Q: What is the target, and where does the binder sit on it?

A: The target is inorganic pyrophosphatase, the enzyme that splits pyrophosphate into phosphate. An 80-residue minibinder lays two helices across a site made mostly of loops, with many acidic side chains. Every structure and outcome here comes from a prediction model rather than measurement, so real binding may differ.

Q: The target sequence is: MSLNNVPAGKSLPDDIYVVIEIPANADPIKYEVDKESGAVFVDRFMSAPMFYPCNYGYVNHTLSLDGDPVDVLVPTPYPLIPGSVIRCRPVGVLKMTDESGEDAKVVAVPHTKISKEYDHIQDVNDLPALLKAQITHFFERYKELESGKWVKVDGWEDAASARAEILSSYERAQNK

The starting binder is: GRELTEEDKKDILEIANEVAEEAGKGPLSEEDRQAIIDIFKERPKYNFLNVMQGVAKLLKKRYGKRALRRFLELFFERKQ

Here is the predicted structure of the unmutated complex.
């Protein structure tokens, strides 16, 4: 079964599937799902010796304005393996600008069917302050050792904004 | 998924040319134009999304991320 066939979710934009590429707190290896084969490839070894603070993946069948599917960070009690799929609920989005323009990183928590430990997180201000700070710090710095690359974090937006990002990117992919 | 229409192909090529000009690299070269047309031919079973991702990847590689973003913005503005 190919990762390319994973649906975007059970009920967009509130109930999504996130295909995990990079485990939380693992060695700085940029894994990516190859869209043609559906296999998990090693894209590169990251220049900065920094761990992703959350599992990092995407919502399939979406098209963001950077040409890729919507990027999602998923906090979990244990790191998730590359190529796993987790049912999630979006709760916030980090907006940023890099050398090529605007970008967005959705934060989603495991759906209550996966774990009830996240039921109290309904919106961006329910996320732990240290976690938000770690995510901000990571994205501001992770390209710092790469010539000509930079990131300016613009700020956090709420769950409604996260859902709008997912929905617009899904509609764009369907061209509705 | 949604199938790629002849109108889509025309729009893709017109907008790709526009963003190549905006990037300061002149009009879309015949080589790049043909590469885009080849994507249309090589992915006939693909839905609209697969073709758009392929074209986006080509434009990013040849004209940069800003040109790619402009391409997507302009294409989807036409579809409103």
């Amino acid at each position: 079964m190919s990762l390319n066939n994973v649906p975007a979710g059970k009920s967009l934009p509130d109930d999504i599937y996130v295909v995990i590429e990079i485990p939380a707190n693992a060695d700085p290896i940029k894994y990516e799902v190859d869209k043609e084969s559906g296999a998990v490839f090693v894209d590169r070894f990251m220049s900065a010796p920094m761990f992703y603070p959350c599992n990092y993946g995407y919502v399939n069948h979406t098209l963001s304005l950077d040409g890729d599917p919507v990027d999602v960070l998923v906090p979990t009690p244990y790191p998730l393996i590359p190529g796993s799929v987790i049912r999630c609920r979006p709760v916030g989005v980090l907006k940023m600008t890099d050398e090529s323009g605007e970008d967005a990183k959705v934060v989603a928590v495991p759906h209550t069917k996966i774990s009830k430990e996240y039921d109290h997180i309904q919106d961006v201000n329910d996320l732990p302050a240290l976690l938000k700070a770690q995510i901000t710090h990571f994205f501001e710095r992770y390209k710092e050792l790469e010539s000509g690359k930079w990131v300016k974090v613009d700020g956090w937006e709420d769950a409604a904004s996260a859902r709008a990002e997912i929905l617009s990117s899904y509609e764009r992919a369907q061209n509705k | 998924g949604r199938e790629l229409t002849e109108e889509d192909k025309k729009d893709i090529l017109e907008i790709a040319n526009e963003v190549a000009e905006e990037a300061g690299k002149g009009p879309l070269s015949e080589e790049d134009r043909q590469a885009i047309i080849d994507i249309f031919k090589e992915r006939p079973k693909y839905n609209f999304l697969n073709v758009m991702q392929g074209v986006a990847k080509l434009l990013k590689k040849r004209y940069g991320k800003r040109a790619l973003r402009r391409f997507l913005e302009l294409f989807f503005e036409r579809k409103q």

What happens with aspartate in place of the binder's Lys65?

A: It scores below the starting design, which stays as the current lead. In helix 4, Lys65 rests against the target's Ser100, near the like charge of target Lys143. Aspartate removes that pairing and hydrogen bonds to Ser100, but its negative charge probably suits this acidic stretch poorly.

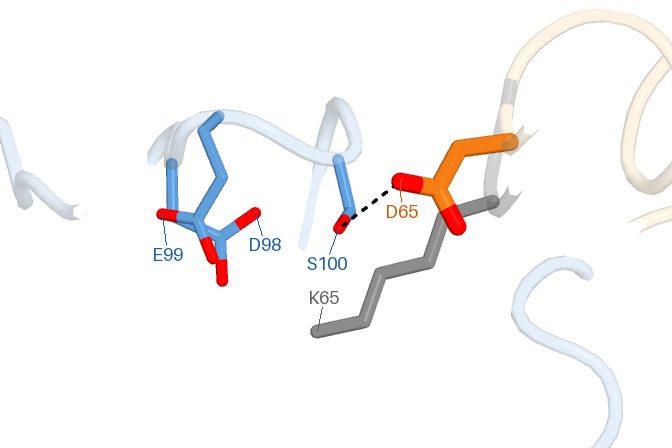
Aspartate in place of Lys65, with the old side chain gray, the new one orange, and target Asp98, Glu99 and Ser100 blue. In every panel, a dashed line is a polar contact in that particular model; the text follows the consensus of the predictions, so the two can differ.

Q: What about threonine in place of Ala56, with glutamate in place of Arg69?

A: The pair is strongly disfavored by the calculation. Ala56, in helix 3, only grazes target Gly67, while Arg69, in helix 4, lies against target Leu65 and Glu102 and hydrogen bonds to the Glu102 backbone. The mutant cannot be placed reliably. Repulsion between glutamates is plausible, but neither mutation is isolated.

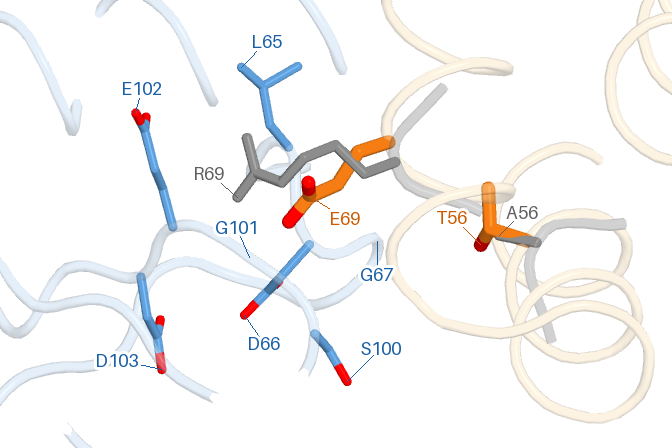
Threonine in place of Ala56 and glutamate in place of Arg69, with target Leu65, Gly67 and Glu102.

Q: And proline in place of Arg69, on its own?

A: It scores far below the current lead, again with no dependable binding arrangement. Proline cannot reproduce arginine's reach to target Leu65 and Glu102, and since it lacks a backbone amide hydrogen, it may also distort helix 4.

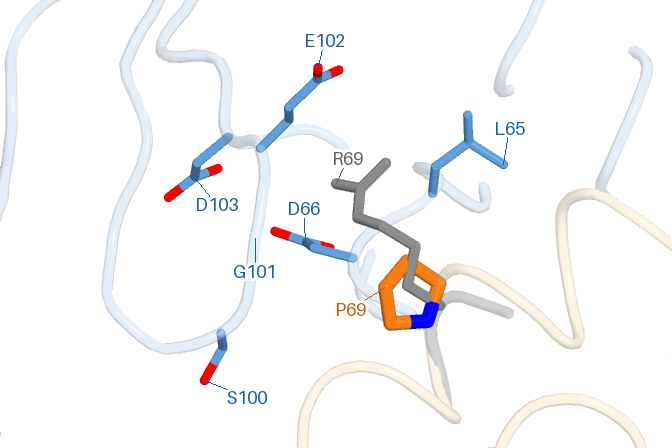
Proline in place of Arg69, with target Leu65 and Glu102.

Q: How does valine in place of Leu68 fare?

A: It is predicted to boost binding, and this design becomes the current lead. Both side chains sit against target Asp66 from helix 4, but the binder's Lys60 now gains a salt bridge to target Asp68. The shorter valine may let the binder settle more closely against that loop.

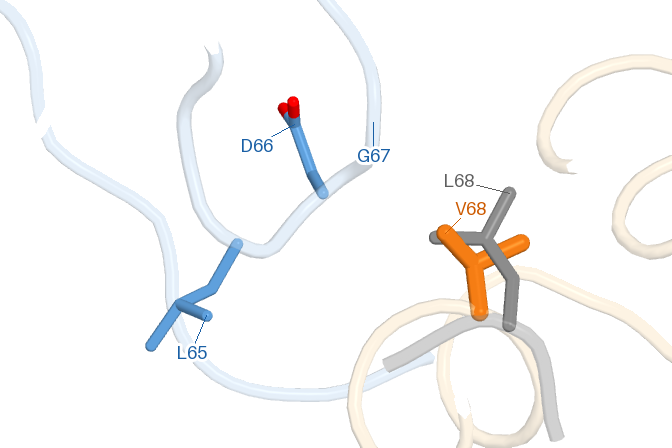
Valine in place of Leu68, with target Leu65, Asp66 and Gly67.

Q: What comes of tyrosine in place of Phe48, plus glutamate in place of Val68?

A: Together they are expected to hurt greatly, so Phe48 and Val68 stay. In helix 3, Phe48 contacts target Asn175. Tyrosine keeps that contact, reaches target Ala173, and hydrogen bonds to Asn175 and the Arg172 backbone. Glutamate, however, only skims target Asp66 and Gly67, and the salt bridges from binder Lys60 and Lys65 to target Asp68 and Asp98 disappear. An acid beside Asp66 is the likelier cause, though the trial does not separate the two.

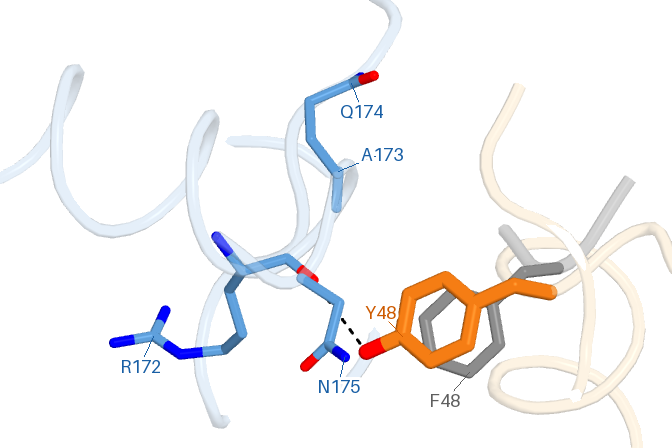
Tyrosine in place of Phe48, with target Arg172, Ala173 and Asn175.

Q: What about phenylalanine in place of Leu49 and tyrosine in place of Phe76?

A: This pair scores below the current lead. In helix 3, position 49 keeps target His61 and Ala173 but trades Leu63 for Thr62. In helix 4, position 76 keeps target Arg172 and Asn175 and adds a hydrogen bond to the Arg172 backbone, but also leaves Leu63. Losing hydrophobic cover on that leucine may outweigh the polar gains.

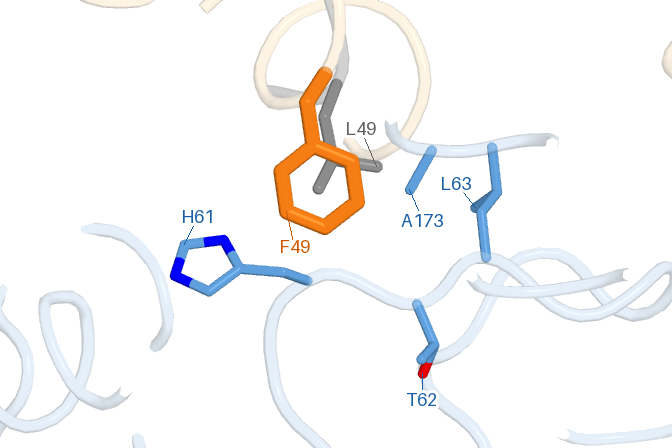
Phenylalanine in place of Leu49, with target His61, Thr62, Leu63 and Ala173.

Q: And methionine in place of Arg69, with arginine in place of Leu72?

A: The calculation strongly disfavors them. In the current lead, both helix 4 residues touch target Leu65, and Arg69 forms a salt bridge and a hydrogen bond with target Glu102. The mutant's placement is too uncertain to read. Removing one charge from its partner and setting another beside a leucine could both contribute.

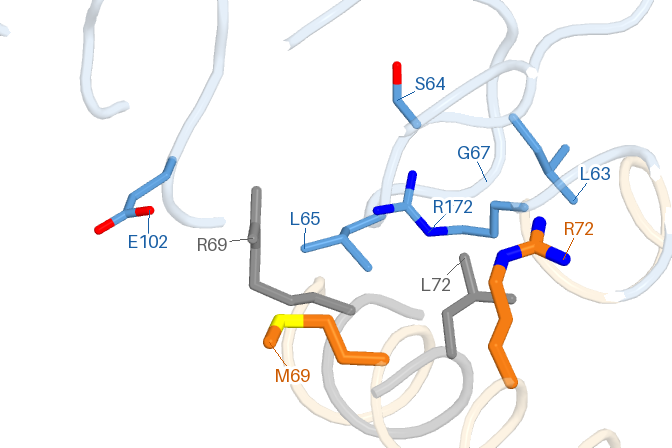
Methionine in place of Arg69 and arginine in place of Leu72, with target Leu63, Leu65 and Glu102.

Q: What does arginine in place of Lys65 do?

A: It scores about level with the current lead, and lysine stays. Arginine preserves the salt bridges to target Asp98 and Asp103 and the contact with Ser100, while also touching Asp66. Either positive side chain seems to satisfy these acids.

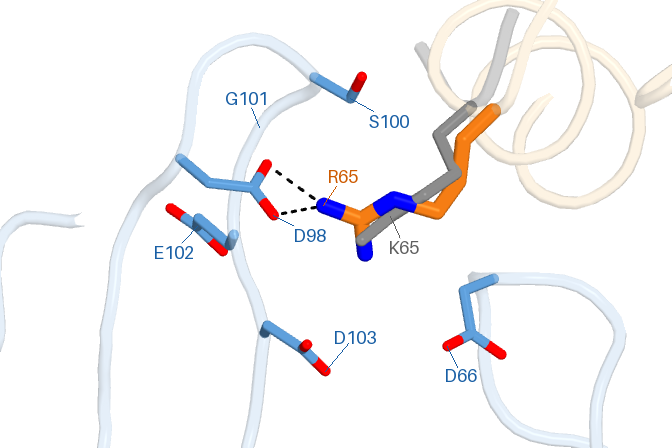
Arginine in place of Lys65, with target Asp66, Asp98, Ser100 and Asp103.

Q: How about tryptophan in place of Gln53?

A: It is favored by the calculation and joins Val68 in the current lead. From helix 3, glutamine only brushes target Thr62, Leu63, Gly67 and Pro69. Tryptophan presses against target Lys35 and Pro69 and hydrogen bonds to the Thr62 backbone. Its broad ring probably fills space that glutamine leaves open, while still offering a hydrogen bond donor.

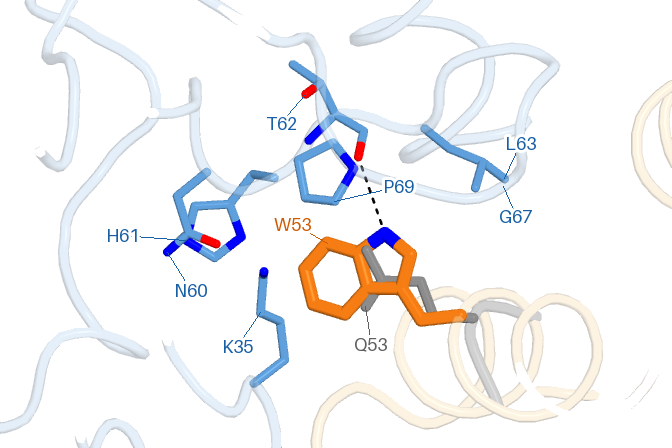
Tryptophan in place of Gln53, with target Lys35, Thr62 and Pro69.

Q: And tryptophan in place of Phe48?

A: Predicted binding is essentially unchanged, so the current lead stands. The larger ring keeps target Asn175 and adds Ala173. Elsewhere, gains and losses may cancel: binder Asn50 gains a hydrogen bond to the target's Lys35 backbone, for example, while binder Arg43 loses its salt bridge to target Glu36.

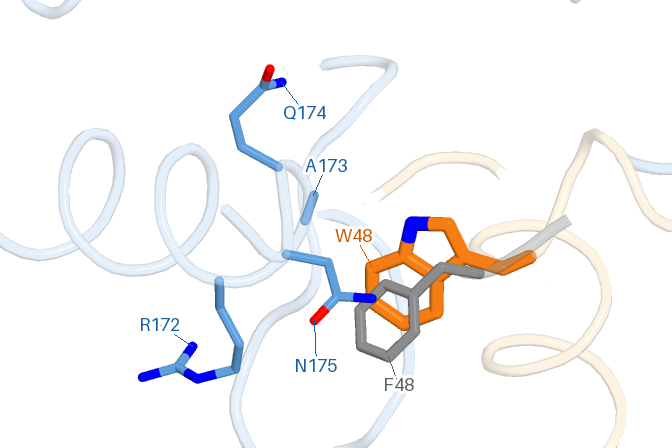
Tryptophan in place of Phe48, with target Ala173 and Asn175.

Q: What happens with aspartate in place of Glu73?

A: It is expected neither to help nor to hurt, and is not kept. Both acids make only glancing contact with target Leu65, which suggests that this helix 4 position is peripheral.

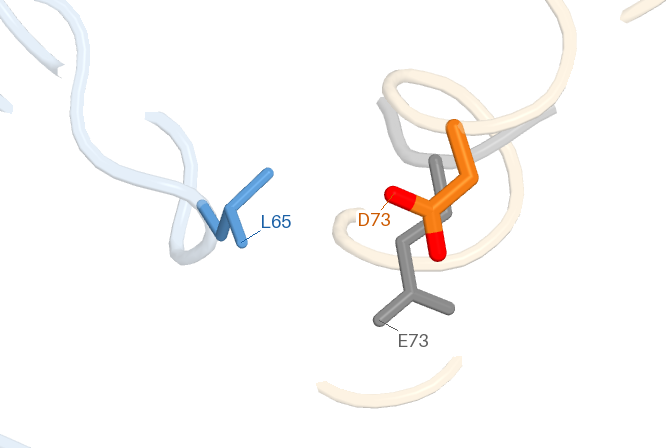
Aspartate in place of Glu73, with target Leu65.

Q: What about tryptophan in place of Phe48, combined with arginine in place of Phe76?

A: The pair scores about the same as the current lead and is not carried forward. Trp48 again meets target Ala173 and Asn175. Arg76 gives up phenylalanine's contacts with target Leu63, Arg172 and Asn175 and just reaches Lys176. Since Trp48 alone is also neutral, the ring at 76 appears dispensable, at least when Trp48 is present.

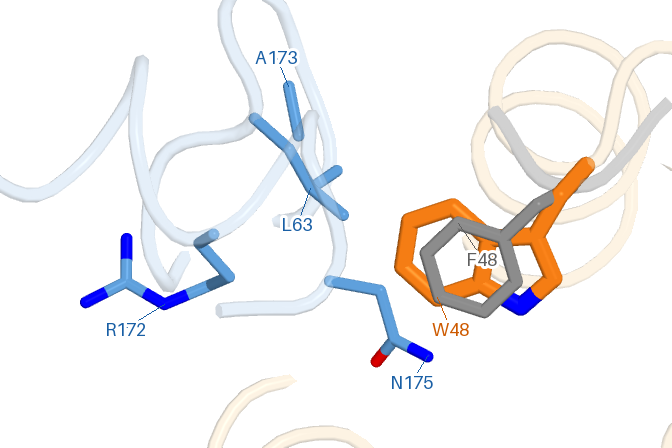
Tryptophan in place of Phe48, with target Leu63, Arg172, Ala173 and Asn175.

Q: How do lysine in place of Trp53 and alanine in place of Gly54 fare?

A: They are predicted to diminish binding and are dropped. Lysine loses tryptophan's close fit with target Lys35 and Pro69 and its hydrogen bond to Thr62, and it brings a like charge near Lys35. Neither residue at 54 contacts the target consistently. Losing the ring is the likelier explanation, although an effect of alanine cannot be excluded.

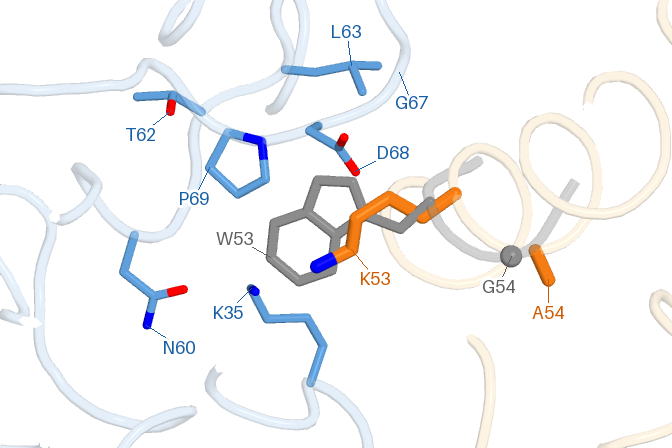
Lysine in place of Trp53 and alanine in place of Gly54, with target Lys35, Thr62 and Pro69.

Q: What does leucine in place of Lys65 do?

A: It scores far below the current lead. Leucine still touches target Asp66 and Ser100 but cannot form the salt bridges to Asp98 and Asp103. With arginine tolerated and aspartate disfavored, positive charge appears to be what matters here.

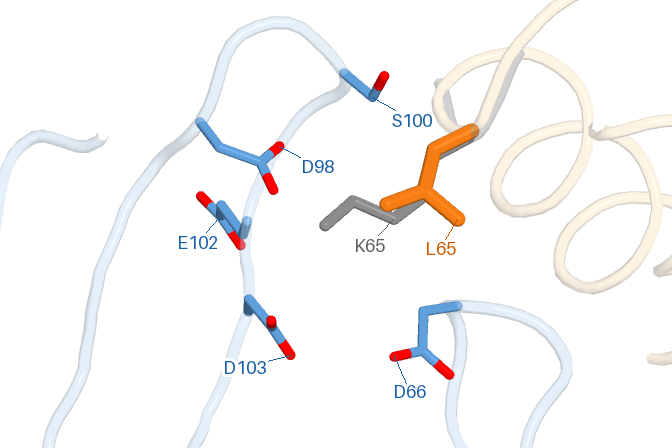
Leucine in place of Lys65, with target Asp66, Asp98, Ser100 and Asp103.

Q: What about tryptophan in place of Phe48, with tyrosine in place of Phe75?

A: The pair scores above the current lead, and both mutations are carried forward. Where Phe48 meets target Asn175, Trp48 now spans Leu63, Ala173 and Asn175, while binder Phe76 leaves Leu63. Binder Lys57 also gains a salt bridge to target Glu32. Trp48 alone is neutral, so Tyr75 seems to contribute, but the contacts do not explain how: either ring at this helix 4 position only grazes Asn175.

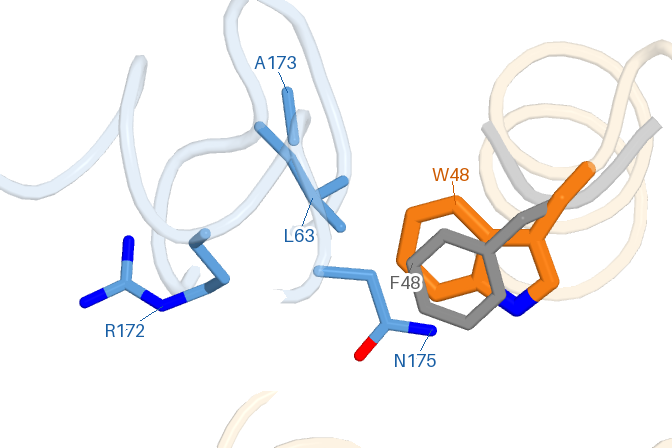
Tryptophan in place of Phe48, with target Leu63, Ala173 and Asn175.

Q: And asparagine in place of Trp53?

A: It is predicted to diminish binding sharply, so tryptophan stays. In the current lead, Trp53 nestles among target Lys35, His61, Asp68 and Pro69 and hydrogen bonds to the Thr62 backbone. Asparagine offers only a hydrogen bond to the target's Gly67 backbone. Like glutamine and lysine, it probably lacks the breadth to cover this surface.

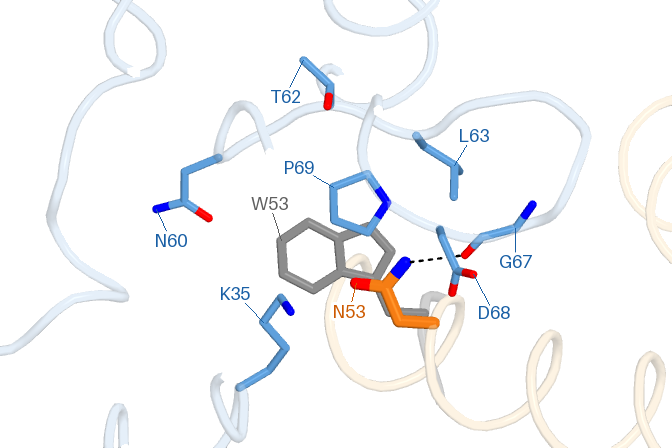
Asparagine in place of Trp53, with target Lys35, Thr62, Gly67 and Pro69.

Q: Which design is best overall?

A: It has tryptophan in place of both Phe48 and Gln53, valine in place of Leu68, and tyrosine in place of Phe75. It scores far above the start, and its interface is predicted with confidence.

Its sequence is: GRELTEEDKKDILEIANEVAEEAGKGPLSEEDRQAIIDIFKERPKYNWLNVMWGVAKLLKKRYGKRAVRRFLELYFERKQ

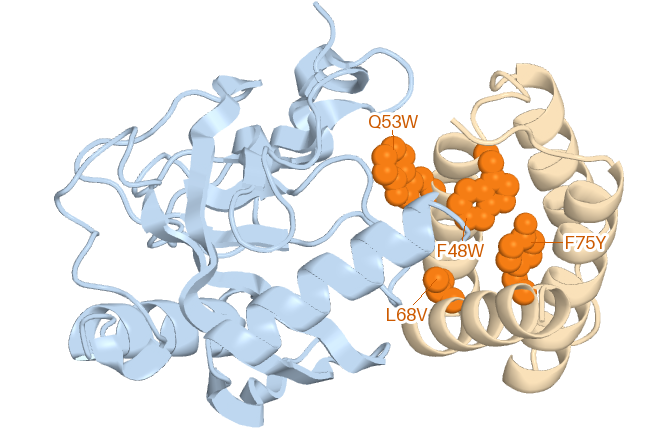
The whole final complex, with the target pale blue, the binder pale orange, and side chains that differ from the start as orange spheres.

Q: What does this target want from a binder?

A: The predictions most clearly favor tryptophan at binder position 53, against target Lys35 and Pro69, and lysine or arginine at binder position 65, paired with target Asp98 and Asp103. They prefer valine to leucine at 68, and favor keeping Arg69 across target Leu65 and Glu102. Trp48 and Tyr75 are favored as a pair. Less directly, they support binder Leu49 and Leu72 over target Leu63 and Leu65, and binder Lys57 and Lys60 opposite target Glu32 and Asp68. Binder positions 73 and 76 appear more tolerant.

The predictions argue against a small or slender polar residue at 53, loss of positive charge at 65, and proline at 69. Acids at 68 or 69 and arginine at 72 also look risky, though that evidence comes only from paired mutations.